# Mutating a minibinder against a helix-turn-helix protein

One leucine on this target offers a binder two kinds of contact: a greasy side chain to lean against and a backbone available for hydrogen bonding. The target is a helix-turn-helix domain-containing protein from Enterobacterales, and the binder is a 91-residue miniprotein. Every structure and outcome here is a computational prediction, and none comes from an assay.

Target sequence: MTTPNITEQAVKAAGPSLSEVARQFGFKSPQSVANWIINQQVPSERVIHLCSLGNWRFTPHQLRPDIYPNPKDGLPSSNNSEMTNR

Starting binder: SKEELAKYLASLLRSQKKTYEEKYGSGEKFEKAVEIFERVIREEAEERPLTKEVGELAVSLFLRVIPFSDGDDEDFYEFAKEAVKVARKKQ

The leucine is target Leu18, part of a hydrophobic patch with Pro30, Ala34, Ile37 and Ile38. The binder covers this patch with helices 3 and 4, while the loop between them reaches target Ser19. Each variant makes one mutation in the incumbent, the best design so far, and is compared with it.

## Asp70→Thr

Binder Asp70, in that loop, hydrogen-bonds to target Ser19. In terms of predicted binding, threonine is a large step backward. No reliable pose emerges, perhaps because a short, neutral side chain cannot stand in for the carboxylate as a hydrogen-bond acceptor.

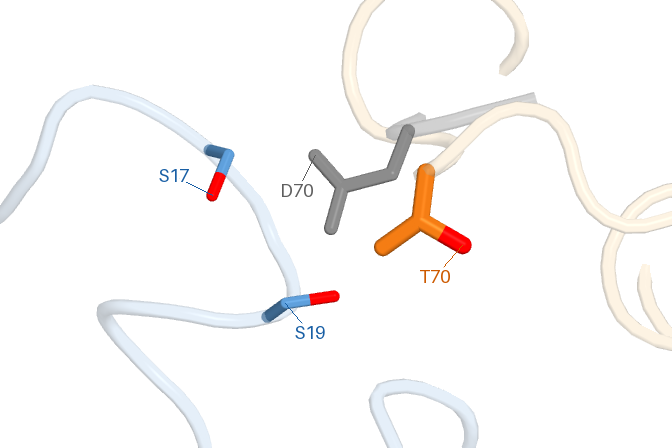
Asp70→Thr laid onto the earlier pose near target Ser17 and Ser19, with the old side chain gray, the new one orange and target residues blue. Throughout, dashed lines are the polar contacts of just the one model drawn; the text goes by what most predictions agree on, which may be fewer bonds.

## Gly71→Asp

Binder Gly71, next along the loop, has no steady target contact. The variant is expected to leave the binder better able to bind, and it becomes the incumbent. Aspartate makes no steady contact either, so the interface offers no explanation, though replacing a flexible glycine may steady the loop.

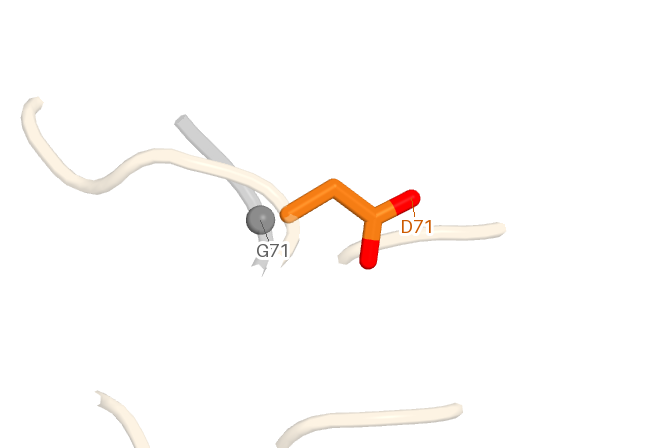
Gly71→Asp, with no target residue close enough to draw.

## Thr19→Gln

Binder Thr19 sits in helix 1 without a lasting target contact. Here is the verdict on glutamine: predicted binding is about the same, and the incumbent stays. The longer side chain finds no partner either.

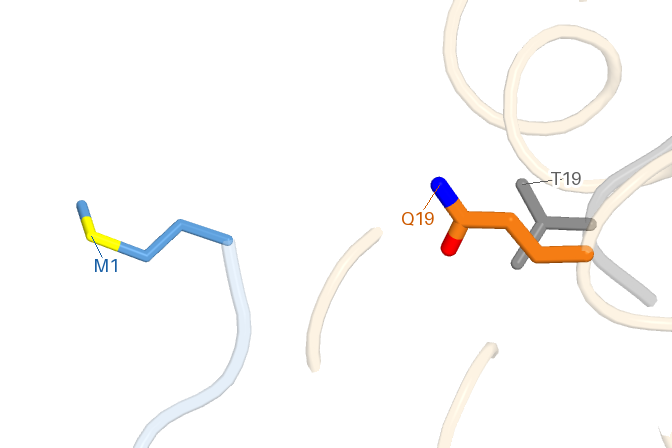
Thr19→Gln with target Met1.

## Asp70→Glu

This mutation keeps the charge of binder Asp70 but lengthens the side chain that hydrogen-bonds to target Ser19. For predicted binding, it is a step backward. Glutamate rests against Ser19 without the hydrogen bond. Together with threonine, this suggests the position needs both a carboxylate and the right reach.

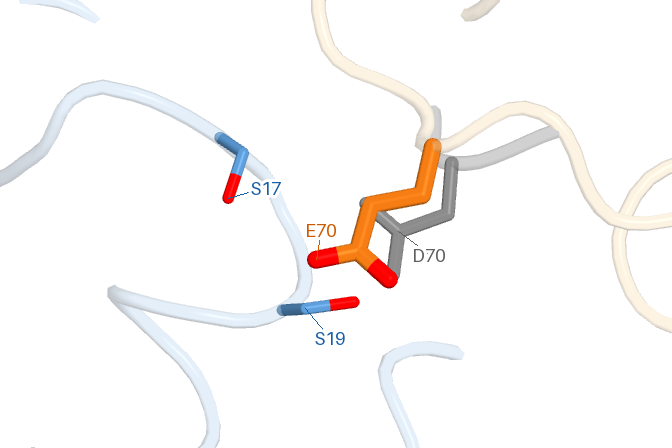
Asp70→Glu with target Ser17 and Ser19.

## Asp75→Pro

Binder Asp75, in helix 4, lies against target Pro30. The proline variant is expected to be far less able to bind. It only grazes target Pro30 and Gln31, although binder Asp70 gains a hydrogen bond to target Ser17. Proline removes both a charge and a backbone amide hydrogen, which may unsettle this part of the helix.

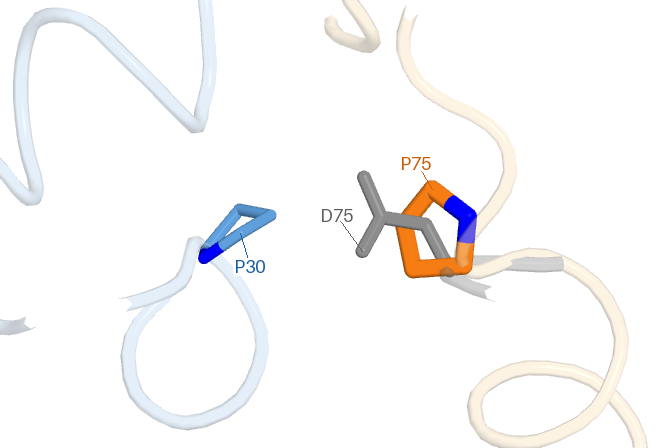
Asp75→Pro with target Pro30.

## Val86→Pro

Binder Val86, late in helix 4, presses on target Ile38. The prediction for proline is much weaker binding. That contact disappears and the pose shifts: binder Val65 loses target Ala34 and binder Phe68 loses target Ile37, while binder Arg64 gains a hydrogen bond to target Thr2. Proline probably distorts the helix, which would explain such distant effects.

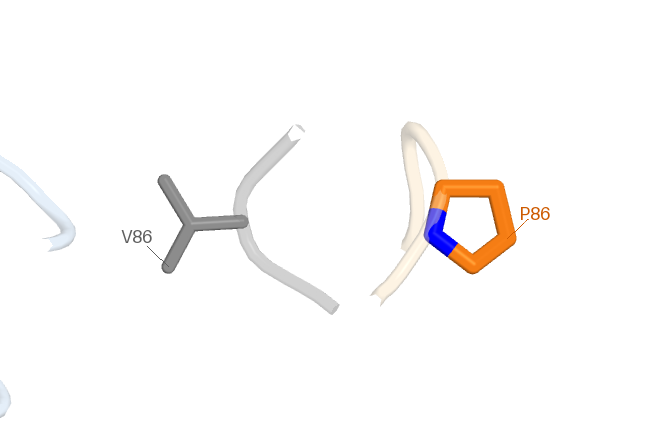
Val86→Pro, with the old binder laid onto the new pose and no target residue near enough to draw.

## Arg64→His

In the incumbent, Arg64 of helix 3 forms a salt bridge with target Glu8 and touches target Ile37. In binding terms, histidine is a predicted setback. It contacts target Thr2 and Glu8 and hydrogen-bonds to the latter, but the salt bridge is gone, and binder Phe68 loses target Ile37. A shorter, mostly neutral side chain seems a poorer partner for glutamate.

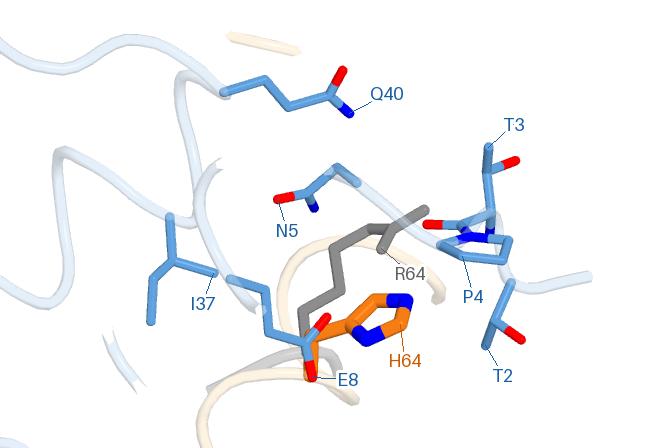
Arg64→His with target Glu8, Ile37 and their neighbors.

## Asp75→Asn

Asparagine keeps the shape of binder Asp75, which touches target Pro30, but drops its charge. The variant is expected to leave the binder less able to bind. The Pro30 contact survives, so packing does not explain the loss. The negative charge may matter, perhaps by stabilizing the early part of helix 4.

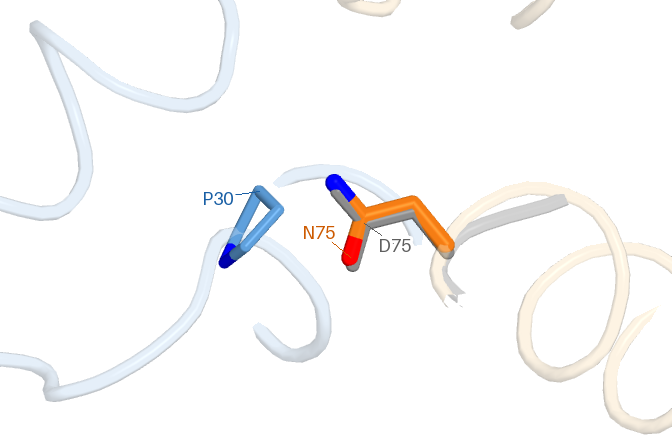
Asp75→Asn with target Pro30.

## Phe79→Leu

Binder Phe79 reaches from helix 4 to target Leu18, Pro30, Gln31 and Ala34. With leucine, the forecast is far weaker binding. The complex has no dependable pose. Leucine is still hydrophobic, but it probably cannot span the surface that a broad aromatic ring covers.

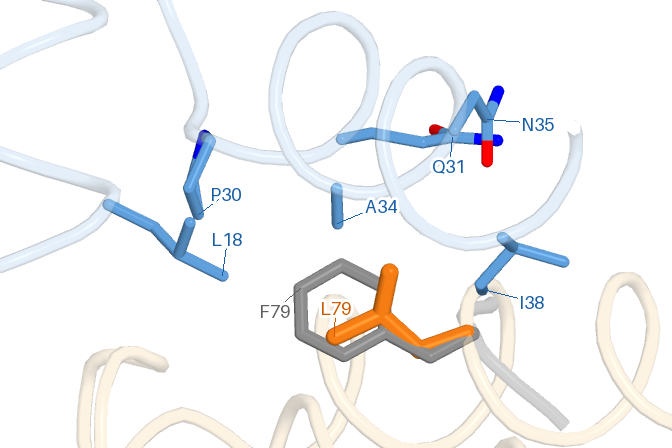
Phe79→Leu with target Leu18, Pro30, Gln31, Ala34, Asn35 and Ile38.

## Asp75→Met

This mutation offers target Pro30 a longer, greasier neighbor than binder Asp75. For predicted binding, it is a major step backward. Methionine touches Pro30, but binder Phe79 no longer does. All three replacements remove the charge, and the two that also change the shape fare worst, so both properties seem to count.

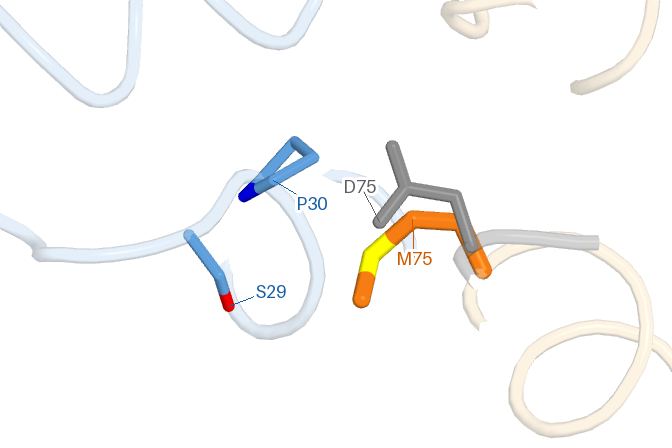
Asp75→Met with target Ser29 and Pro30.

## Ser69→Leu

Binder Ser69, in the loop, only brushes target Leu18. The leucine variant is expected to be much less able to bind. No trustworthy pose results. Although the neighbor is hydrophobic, the loop may have no room for a larger side chain.

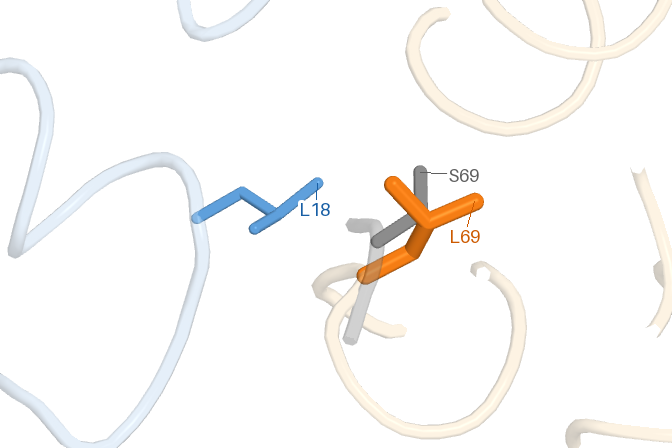
Ser69→Leu with target Leu18.

## Glu78→Gln

Binder Glu78, in helix 4, makes glancing contact with target Gln31. The verdict on glutamine is about the same predicted binding, so the incumbent stays. The contact remains marginal, and this charge appears dispensable.

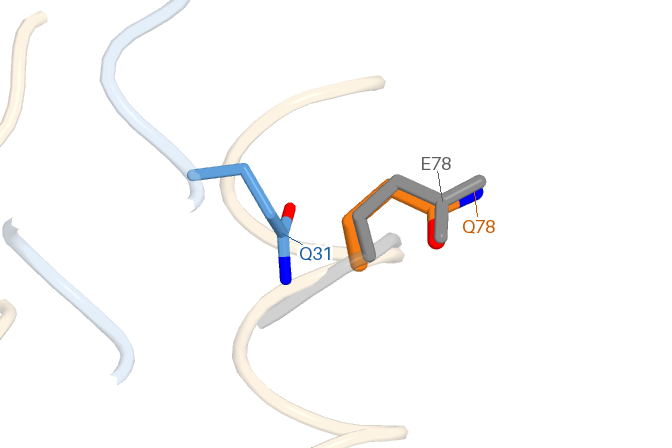
Glu78→Gln with target Gln31.

## Ser69→Asp

Here a carboxylate replaces the hydroxyl of binder Ser69, which skims target Leu18. In terms of predicted binding, it is a large loss. Aspartate grazes target Ser17 instead, and binder Phe68 gains contact with Ser17 but loses its backbone hydrogen bond to Leu18. With greasy and charged replacements both faring badly, serine's small size may be what keeps this backbone aligned.

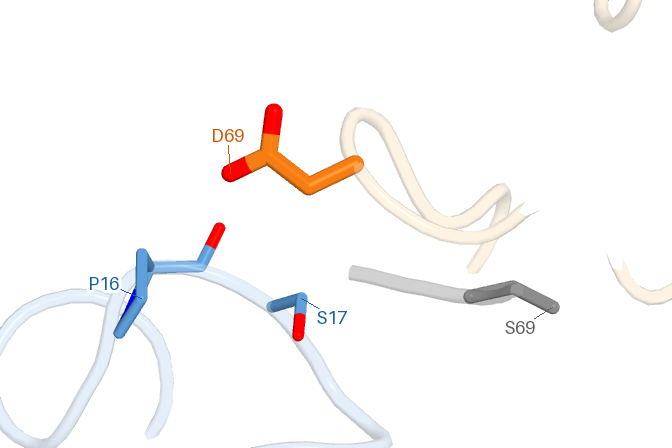
Ser69→Asp near target Pro16 and Ser17, with the old binder laid onto the new pose.

## Phe68→Met

Binder Phe68, at the end of helix 3, touches target Lys12, Leu18 and Ile37, and its backbone hydrogen-bonds to that of Leu18. Methionine is expected to leave the binder better able to bind, and this variant becomes the incumbent. It keeps Lys12, Leu18 and the backbone bond, while trading Ile37 for target Val11 and Ser17. A flexible hydrophobic chain may follow this surface better than a rigid ring.

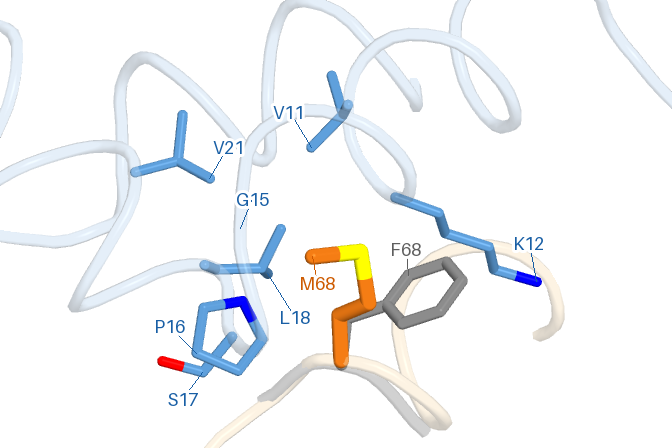
Phe68→Met with target Val11, Lys12, Ser17, Leu18 and nearby residues.

## Val65→Ala

Binder Val65, in helix 3, nestles against target Ala34, Ile37 and Ile38. The prediction for alanine is far weaker binding. It reaches only Ile38, and binder Leu61 loses its own contact with that residue. Removing valine's branches probably leaves a gap in the hydrophobic center of the interface.

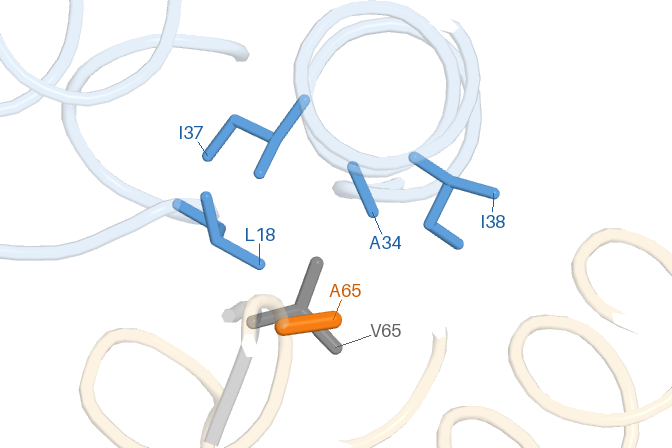
Val65→Ala with target Leu18, Ala34, Ile37 and Ile38.

## Gln16→Tyr

Binder Gln16, in helix 1, hardly reaches target Met1. For predicted binding, tyrosine is neither a gain nor a loss, and it is not kept. The ring does settle against Met1, but contact with a chain end that is probably mobile may be worth little.

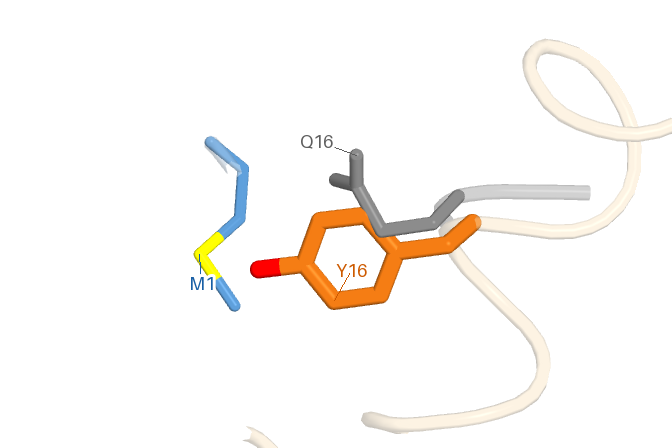
Gln16→Tyr with target Met1.

## Leu61→Trp

Binder Leu61, in helix 3, leans on target Ile38. The tryptophan variant is expected to be far less able to bind. It yields no convincing pose, plausibly because the bulky ring cannot fit where leucine does.

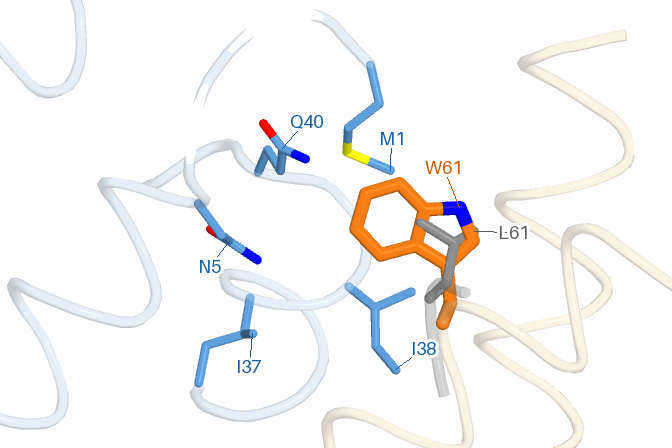
Leu61→Trp with target Ile37, Ile38 and surrounding residues.

## Arg64→Lys

In the current incumbent, Arg64 contacts and salt-bridges target Glu8 and hydrogen-bonds to the backbone of target Thr3. With lysine, predicted binding comes out about the same, so arginine stays. Lysine keeps the Glu8 interactions and gives up the Thr3 bond. Set beside histidine, this points to a long, positive side chain as the main requirement.

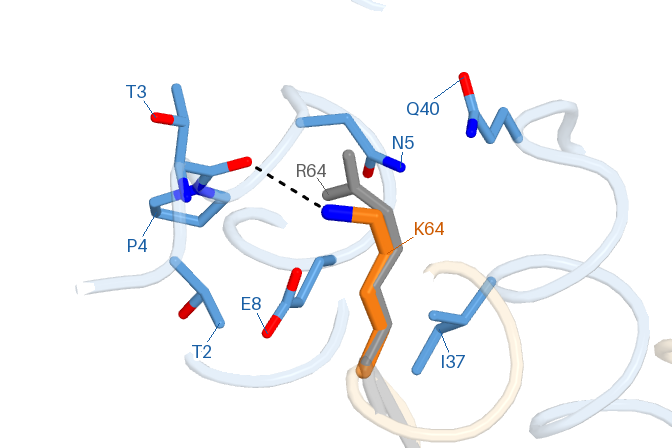
Arg64→Lys with target Thr3, Glu8 and their neighbors.

## Tyr24→Phe

Binder Tyr24, in helix 1, lightly touches target Lys12. Removing its hydroxyl is expected to leave the binder just as able to bind, and the incumbent stands. Phenylalanine has no steady target contact, suggesting that the original touch contributes little.

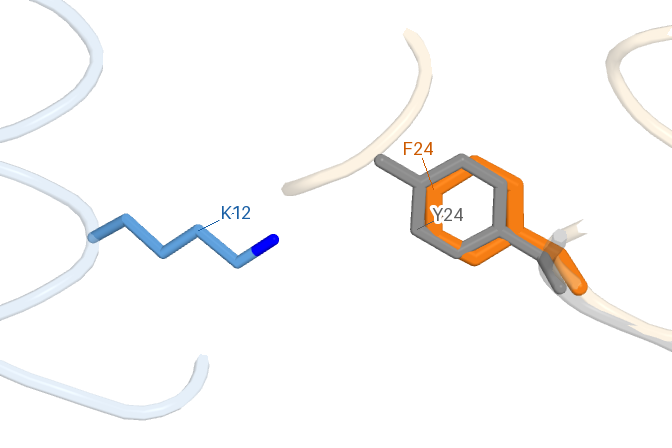
Tyr24→Phe with target Lys12.

## The resulting design

The best design carries Gly71→Asp + Phe68→Met. Its predicted binding is far better than that of the starting binder, and its interface is modelled with confidence.

Final binder: SKEELAKYLASLLRSQKKTYEEKYGSGEKFEKAVEIFERVIREEAEERPLTKEVGELAVSLFLRVIPMSDDDDEDFYEFAKEAVKVARKKQ

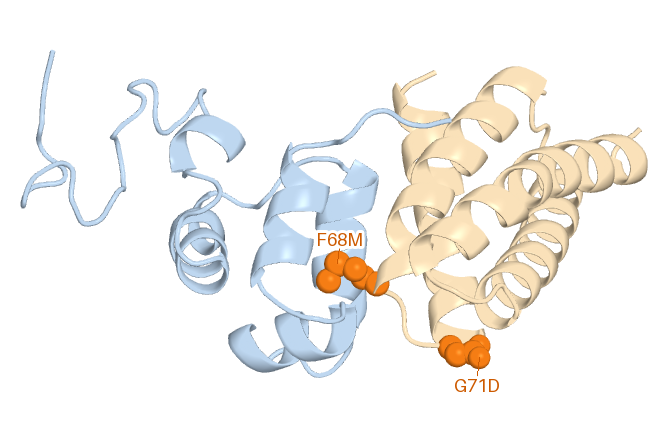
The final complex, with the target pale blue, the binder pale orange and the side chains that differ from the start as orange spheres.

## What this target wants from a binder

The predictions favor closely fitted hydrophobic side chains over the target's greasy patch: binder Phe79 across Leu18, Pro30 and Ala34, Val65 against Ala34, Ile37 and Ile38, and Leu61 and Val86 on Ile38. At binder position 68 they prefer methionine to phenylalanine, with the backbone hydrogen bond to target Leu18 intact.

Around that patch, they favor arginine or lysine at binder position 64 for target Glu8, aspartate at 70 for target Ser19, and aspartate at 75 beside target Pro30. The binder's loop does best with a small serine at 69 and aspartate rather than glycine at 71. Binder Glu82 touches target Asn35 and Ile38 and hydrogen-bonds to Asn39, but no variant tests its importance.

The predictions argue against shrinking binder Val65 or Phe79, enlarging Leu61 or Ser69, replacing Asp70 or Asp75, and putting proline at the contact positions tried in helix 4. The peripheral mutations at binder positions 16, 19, 24 and 78 make little difference to predicted binding, even when one adds a contact.